# Designing a nanobody against a Thiomonas sporulation related domain protein

The target is a sporulation related domain protein from Thiomonas: MAEPKALGHRRVRLARTCEQVGWYVQVGAFAEDVRFERLRSRLARDGFETCKAPQTPQNLRLLLVGAYPTRERADQARMRLEKLLGSASYLRHLPTSKHAP

The starting nanobody, numbered sequentially rather than by an antibody scheme, is: QVQLVESGGGLVQPGGSLRLSCAASGFTSDILVMAWFRQAPGKEREGVSWLRTYNGKTTYVDSVKDRFTISRHNANNTVYLQMNMLKPEDTAIYYCAARIGDGTRLDEDFFAYWGQGTQVTVSS

Backbone model:
Amino acid sequence: MAEPKALGHRRVRLARTCEQVGWYVQVGAFAEDVRFERLRSRLARDGFETCKAPQTPQNLRLLLVGAYPTRERADQARMRLEKLLGSASYLRHLPTSKHAP
Amino acid sequence: QVQLVESGGGLVQPGGSLRLSCAASGFTSDILVMAWFRQAPGKEREGVSWLRTYNGKTTYVDSVKDRFTISRHNANNTVYLQMNMLKPEDTAIYYCAARIGDGTRLDEDFFAYWGQGTQVTVSS
């Protein structure tokens, strides 16, 4: 696998954990790092802010887009992402409610 | 198939003007930012101007402020760069770029769609 010259450094932002409080769009759940990174990098190039969910089901990495300040803003992004990706996406609020899974 | 096509480049004397156009086609999602970048010989590509389509907000790099104006045709995804008071240091290949994401970062790494570029040469 060839590395790009000068800009091929594997740096921060490849798998940052979501830290901001707010609404997010979950766009994928991946067991494999390669699939997670492929979608993450595509969405970053398209100008979306991405991060990895801080707590996940066993052996899965959840890719989130956000944070958004309101549920309405997140839902607008969700619809755009569904159109772009051709697959369902879901709203999440972080931190997760202690009464919800 | 997504395409961005630039036009309007050419040779012009210092102090002259050119108007670049960028026509975007094939997008199935709304474009949220359209931008111009340029690359001068021997230099890294740099951002020049950005237009946020939702609210019409424009941003310029300091070196072109008050000389260049980015604008958009209301009826389509065509963006223009009016370049006035051109200087030899404005000589570069000018690239149109677009994106559909709503993030705040504006450097070239956050634009997925690029034109082939159009040459602008400012010389006596």
């Amino acid at each position: 696998m060839a590395e790009p010259k000068a800009l091929g450094h594997r740096r921060v932002r490849l798998a940052r954990t979501c830290e901001q409080v707010g609404w997010y769009v979950q766009v994928g759940a991946f067991a494999e790092d390669v699939r997670f990174e492929r979608l993450r990098s595509r969405l970053a190039r398209d100008g979306f802010e991405t991060c990895k969910a801080p707590q996940t089901p066993q052996n899965l990495r959840l890719l989130l887009v956000g944070a958004y300040p309101t549920r309405e803003r997140a839902d607008q992004a969700r619809m755009r992402l569904e159109k772009l990706l051709g697959s369902a996406s879901y709203l999440r609020h972080l931190p997760t409610s202690k009464h919800a899974p | 198939q997504v395409q961005l096509v630039e036009s309007g480049g050419g040779l012009v004397q210092p102090g002259g003007s050119l108007r670049l156009s960028c026509a975007a086609s094939g997008f199935t999602s709304d474009i949220l930012v359209m931008a111009w970048f340029r690359q001068a010989p021997g230099k890294e590509r740099e951002g020049v101007s950005w237009l946020r389509t939702y609210n019409g907000k424009t941003t310029y790099v300091d070196s072109v402020k008050d000389r260049f104006t980015i604008s958009r045709h209301n009826a389509n995804n065509t963006v223009y760069l009016q370049m006035n008071m051109l200087k030899p240091e404005d000589t570069a290949i000018y690239y149109c770029a677009a994106r559909i994401g709503d993030g705040t970062r504006l450097d070239e790494d956050f634009f997925a769609y690029w034109g082939q570029g159009t040459q602008v040469t400012v010389s006596s």

All structures and effects on binding here are computed, not measured, with each verdict reflecting how a structure prediction model rates the interface.

1. The first variant makes three swaps in the nanobody's CDR3: D to V at position 102, F to Q at 111 and A to D at 112. D102 packs against and hydrogen-bonds to target Y68. F111 and A112 pair backbone to backbone with target R45, and A112 rests on target D46. Predicted affinity is far lower, so the starting sequence remains the working design. The model finds no convincing placement for the variant. A carboxylate beside target D46 may be repelled, though any of the swaps could be responsible.

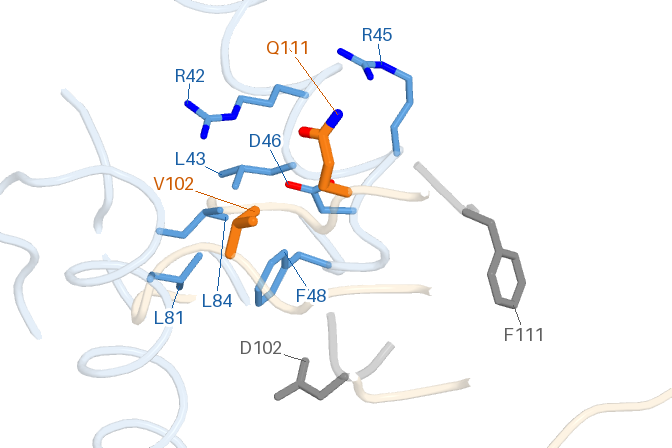
D to V at 102 and F to Q at 111 overlaid on the earlier pose, with old side chains gray, new ones orange and target residues, including R45, D46 and F48, blue. The close-ups each come from a single predicted structure, whose polar contacts are dashed; a bond that most other predictions lack is treated as absent in the text.

2. In CDR1, the swaps are S to T at position 29 and L to Q at 32. S29 grazes target R80 and K83, while L32 lies against that arginine. The pair comes out ahead in the prediction and enters the working design. Both new residues touch what the old ones did. Elsewhere, binder I100 picks up target F48 and binder D102 forms a salt bridge to target R80. Binder D30 loses its backbone bond to that arginine, and binder R105 no longer sits near the like charge of target R13. Glutamine may be a better neighbour for arginine than leucine is, but neither swap is tested alone.

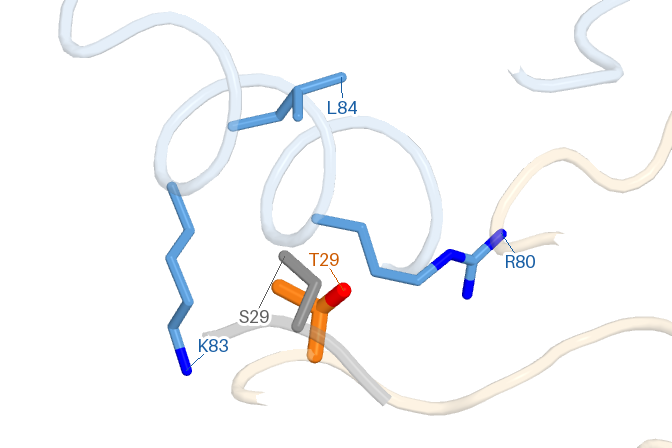
S to T at 29, beside target R80, K83 and L84.

3. Next come I to K at position 100, G to I at 101 and F to L at 110. I100 sits against target F48 and L84, G101 makes a main-chain hydrogen bond with target D46, and F110 covers target A44. This variant is much inferior by the score and is set aside. No reliable pose emerges. Plausibly the hydrophobic patch disfavours a charge, or a branched residue cannot fit where glycine did.

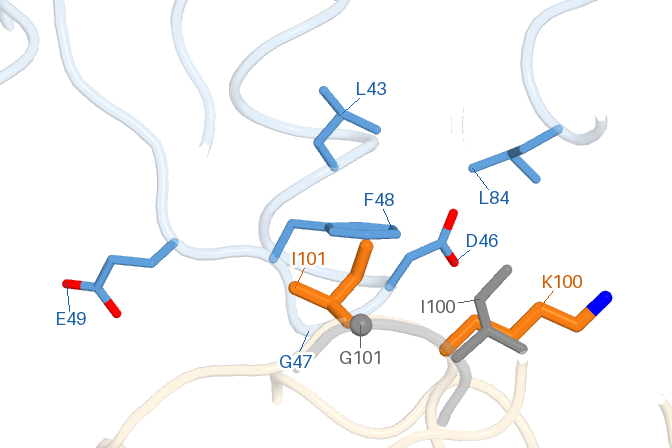
I to K at 100 and G to I at 101 on the earlier pose, with target D46, F48 and L84.

4. A single CDR1 swap, F to W at position 27, enlarges a residue that has no consistent contact with the target. It is predicted to boost binding and is carried forward. W27 lies against target K83 and L84, and binder D30 now packs against target R80 and forms a salt bridge with target K83. The larger indole probably reaches a helix surface that the phenyl ring could not, steadying the nearby loop.

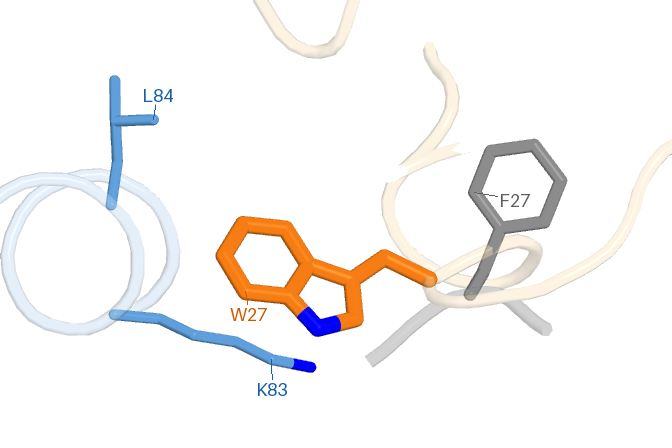
F to W at 27, with target K83 and L84.

5. Swapping D to E at position 102 adds a methylene and keeps the charge. The aspartate pairs with the backbone of target G47, packs and hydrogen-bonds with target Y68, and forms a salt bridge to target R80. The variant falls far behind in the prediction, and the working design stands. E102 bridges to target R73 and R80 but leaves target G47 and Y68, while binder W27 and D30 lose their packing. In this version of the loop, the extra reach seems to buy charge pairing at the expense of fit.

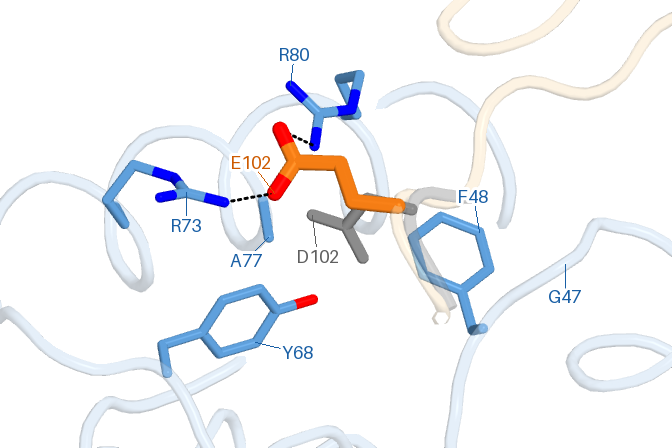
D to E at 102, among target G47, Y68, R73 and R80.

6. This variant combines D to Q at position 30 with F to Y at 111. D30 leans on target R80 and pairs its charge with target K83, and F111 bonds to the main chain of target R45. Predicted affinity is much lower, so neither swap is kept. Y111 retains the backbone bond, whereas Q30 only brushes its former partners. The lost salt bridge is the likelier cause, although the added hydroxyl cannot be cleared.

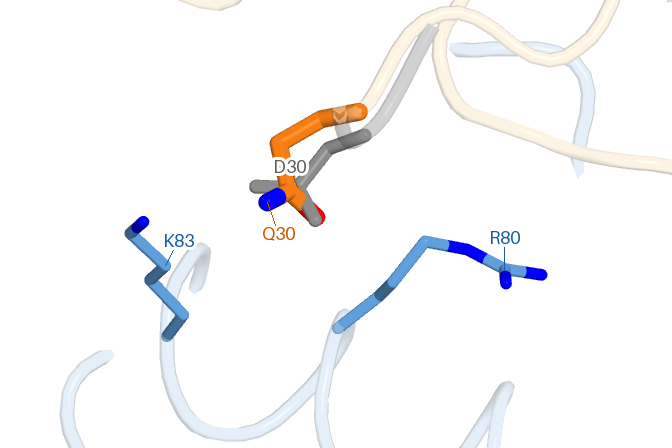
D to Q at 30, near target R80 and K83.

7. Three CDR3 swaps go in together: I to L at position 100, D to E at 102 and F to Y at 110. I100 touches target F48 and L84 and has a backbone hydrogen bond to target R80. D102 engages target G47, Y68 and R80, and F110 rests on target A44. The combination is superior by the score and becomes the working design. L100 trades target L84 for packing and backbone bonds with target D46, keeping its other partners. E102 preserves the aspartate's contacts, and Y110 stays on target A44. Since the same glutamate fared badly alone, its companions presumably help accommodate it, perhaps through leucine reseating the loop.

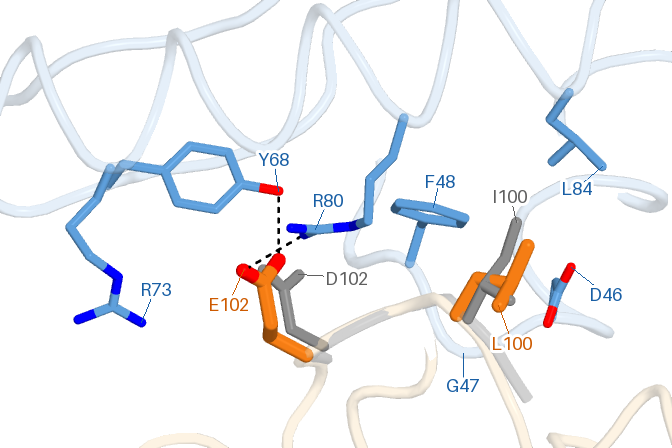
I to L at 100 and D to E at 102, with target D46, F48, Y68 and R80.

8. Here the swaps are R to T at position 99 and D to Y at 109. R99 lies along target D46 and G47, while D109 only skims target K5, A44 and R45. They are predicted to diminish binding sharply and are dropped. The nanobody cannot be placed with confidence. Removing a long, positive side chain from beside an aspartate is a reasonable suspect, but the bulky tyrosine may contribute.

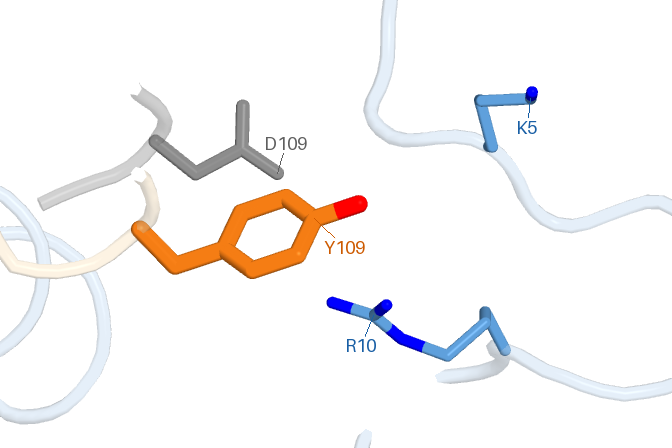
D to Y at 109, with target K5 and R10.

9. Three aromatics change at once: W to Q at position 27, Y to R at 110 and Y to N at 113. W27 covers target K83 and L84, Y110 sits on target A44, and Y113 lightly touches target D46 and L84. Predicted affinity is about the same, and the working design is retained. Q27 merely grazes target K83, as N113 does target D46, while R110 makes a backbone bond with target G47. That bond might offset the lost packing. Either way, these rings are dispensable in this combination.

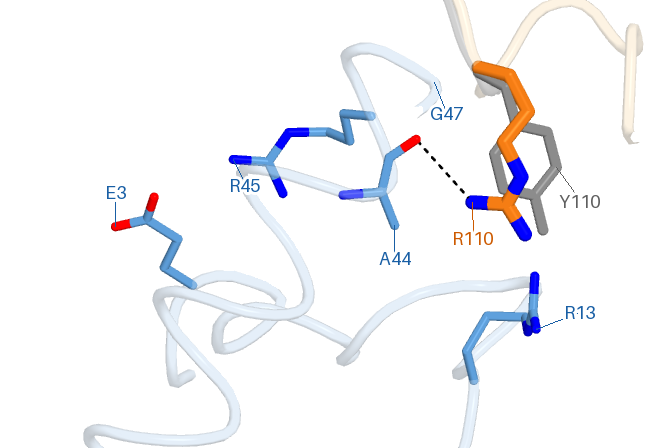
Y to R at 110, near target A44, R45 and G47.

10. On its own, G to Y at position 101 puts a ring on a residue whose backbone bonds to that of target D46. The result is far inferior by the score, so glycine stays. There is no trustworthy pose to inspect. The loop probably runs too close to the target for a large side chain, or needs glycine's backbone angles, which would also fit the isoleucine in variant 3.

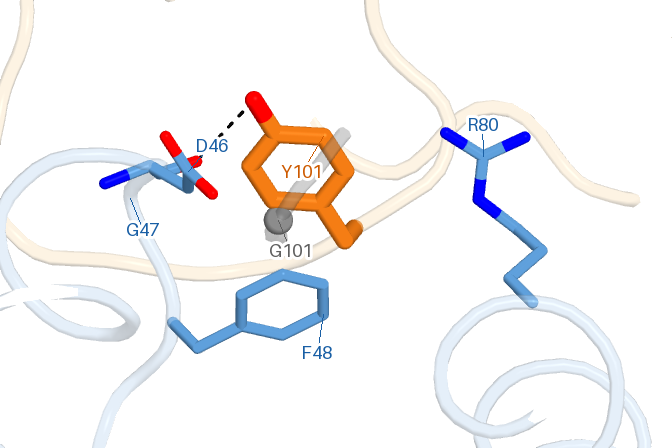
G to Y at 101, with target D46, G47, F48 and R80.

11. The next variant takes L to N at position 100, G to Y at 103 and Y to I at 110. L100 nestles against target D46 and F48, G103 pairs with the main chain of target G47, and Y110 contacts target A44. It comes out far behind in the prediction and is discarded. The model settles on no clear arrangement. Lost hydrophobic packing at 100 and crowding at 103 are both plausible, and the swaps cannot be separated.

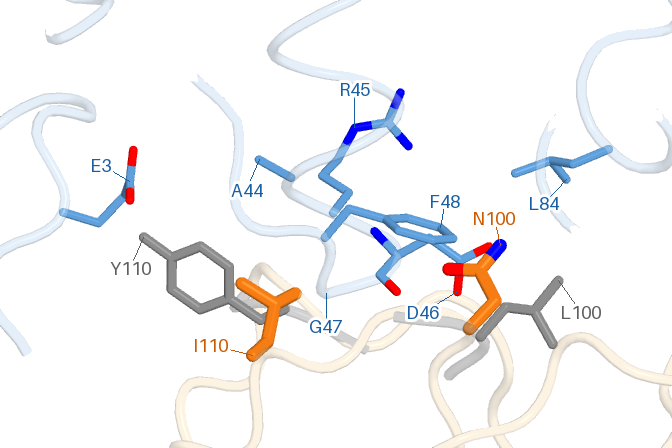
L to N at 100 and Y to I at 110 on the earlier pose, with target A44, D46 and F48.

12. Swapping F to E at position 111 alters a residue whose only steady contact is a backbone bond with target R45. Predicted affinity is far lower, and phenylalanine is kept. The pose becomes uncertain, which the contacts do not explain, since glutamate offers the same backbone. The ring may support the fold of CDR3 in a way that a charged side chain cannot.

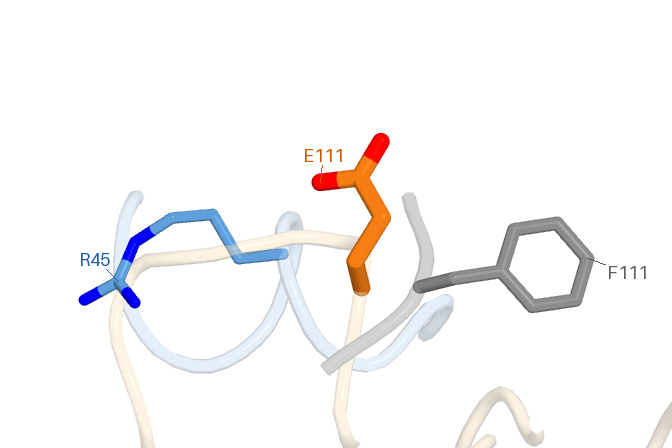
F to E at 111 on the earlier pose, beside target R45.

13. Now L to D at position 100 is paired with Y to T at 113. L100 packs against target D46 and F48, and Y113 is at the fringe, near target D46 and L84. The pair is predicted to diminish binding greatly and goes no further. No dependable complex is modelled. Aspartate at 100 would put a negative charge against another aspartate and a phenyl ring, making it the more likely culprit.

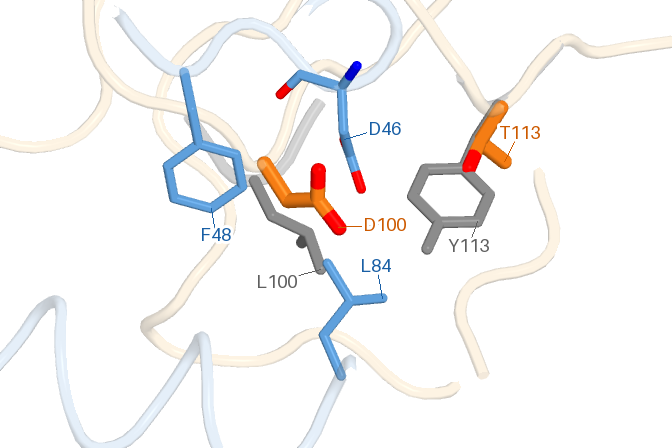
L to D at 100 and Y to T at 113 on the earlier pose, with target D46, F48 and L84.

14. This variant has L to Y at position 100, where leucine meets target D46 and F48, and Y to F at 110, over target A44. It comes out roughly level in the prediction, leaving the working design unchanged. Y100 keeps the packing and the backbone hydrogen bonds to target D46 and R80, though not the direct pairing of main chains. F110 still covers target A44. Position 100 apparently accepts a larger residue if it offers a nonpolar face, and the hydroxyl at 110 looks unnecessary here.

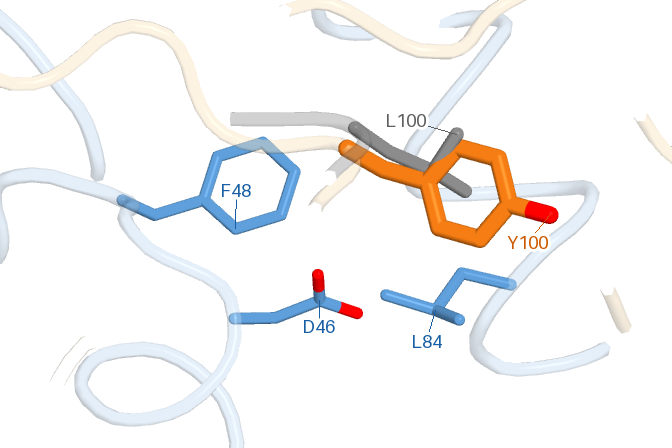
L to Y at 100, with target D46, F48 and L84.

15. The swaps are G to Y at position 103, D to P at 107 and Y to L at 113. G103 bonds to the backbone of target G47, D107 has no regular partner on the target, and Y113 makes only glancing contact. By the score the variant is much inferior, and it is not adopted. Its placement is unresolved. Tyrosine at 103 also appears in variant 11, suggesting a lack of room, though proline could distort the loop by itself.

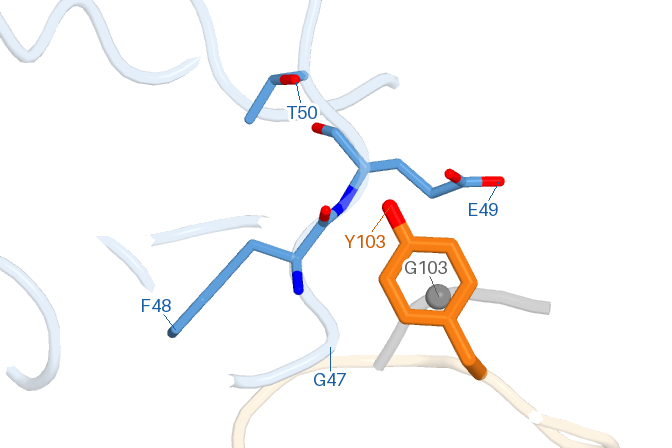
G to Y at 103 on the earlier pose, with target G47, F48 and E49.

16. Next are R to K at position 99 and Y to F at 110. R99 runs across target D46 and G47, and Y110 touches target A44. Predicted affinity is much lower, so the working design holds. The model offers no firm pose. Because F110 is tolerated in variant 14 and the early designs, suspicion falls on lysine. Charge alone may not replace arginine's flat guanidinium group and its hydrogen-bonding geometry.

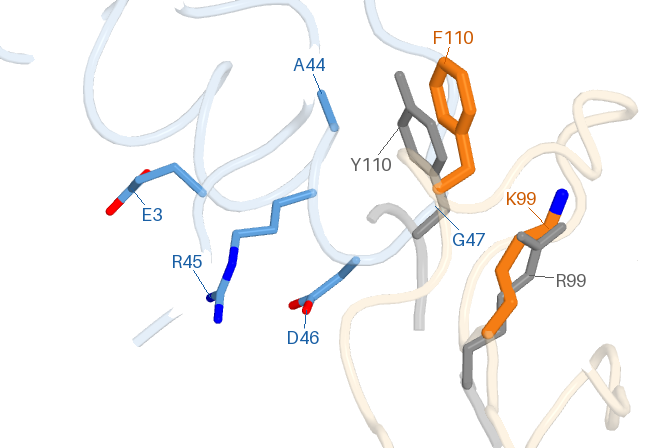
R to K at 99 and Y to F at 110, with target A44, D46 and G47.

17. This variant joins R to G at position 105 with Y to D at 110. R105 just reaches target E49, while Y110 lies on target A44. It ends up far behind in the prediction and is rejected. The nanobody shifts: D110 bonds to the backbone of target G47 and binder T29 meets target K83, but binder W27 and D30 lose their packing. G105 still skims target E49. R110 makes the same backbone bond in variant 9 at no net cost, so the trouble may be the more negative charge or a loop loosened by glycine.

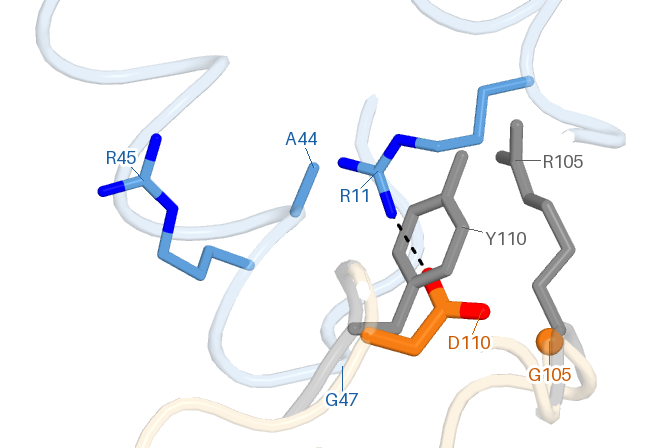
R to G at 105 and Y to D at 110, with the old binder laid onto the new pose near target A44, R45 and G47.

The best design overall is variant 7, whose interface is confidently modelled and whose predicted affinity is far higher than the starting nanobody's. It carries W27, T29, Q32, L100, E102 and Y110: QVQLVESGGGLVQPGGSLRLSCAASGWTTDIQVMAWFRQAPGKEREGVSWLRTYNGKTTYVDSVKDRFTISRHNANNTVYLQMNMLKPEDTAIYYCAARLGEGTRLDEDYFAYWGQGTQVTVSS

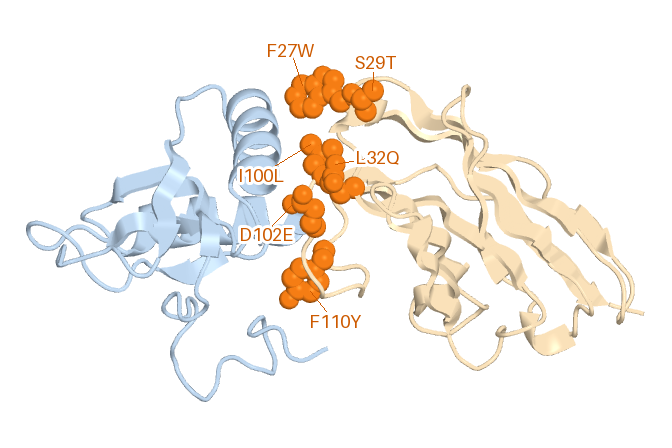
The final complex, with the target pale blue, the binder pale orange and side chains that differ from the start as orange spheres.

The predictions favor a CDR3 that lays its backbone along target R45, D46 and G47, using binder positions 100 to 103, 111 and 112. That fit goes with arginine at 99, glycines at 101 and probably 103, and phenylalanine at 111. Position 100 wants a nonpolar surface, such as leucine or tyrosine, against target F48. Position 102 suits an acid that meets both target Y68 and R80, with the preferred length depending on the surrounding loop. Position 110 is more permissive, taking either aromatic over target A44, or arginine in one combination.

In CDR1, the predictions favor tryptophan at 27 against target K83 and L84, helpful though not indispensable, along with aspartate at 30 for target K83 and glutamine at 32 beside target R80. At the edges, binder Y54 rests on target R73 and binder T104 hydrogen-bonds to target E49, both untested. The things to avoid are bulk at the CDR3 glycines, charged or small polar residues at 100, an acid at 111 and replacements for R99, bearing in mind that only the warnings at 101 and 111 rest on single swaps.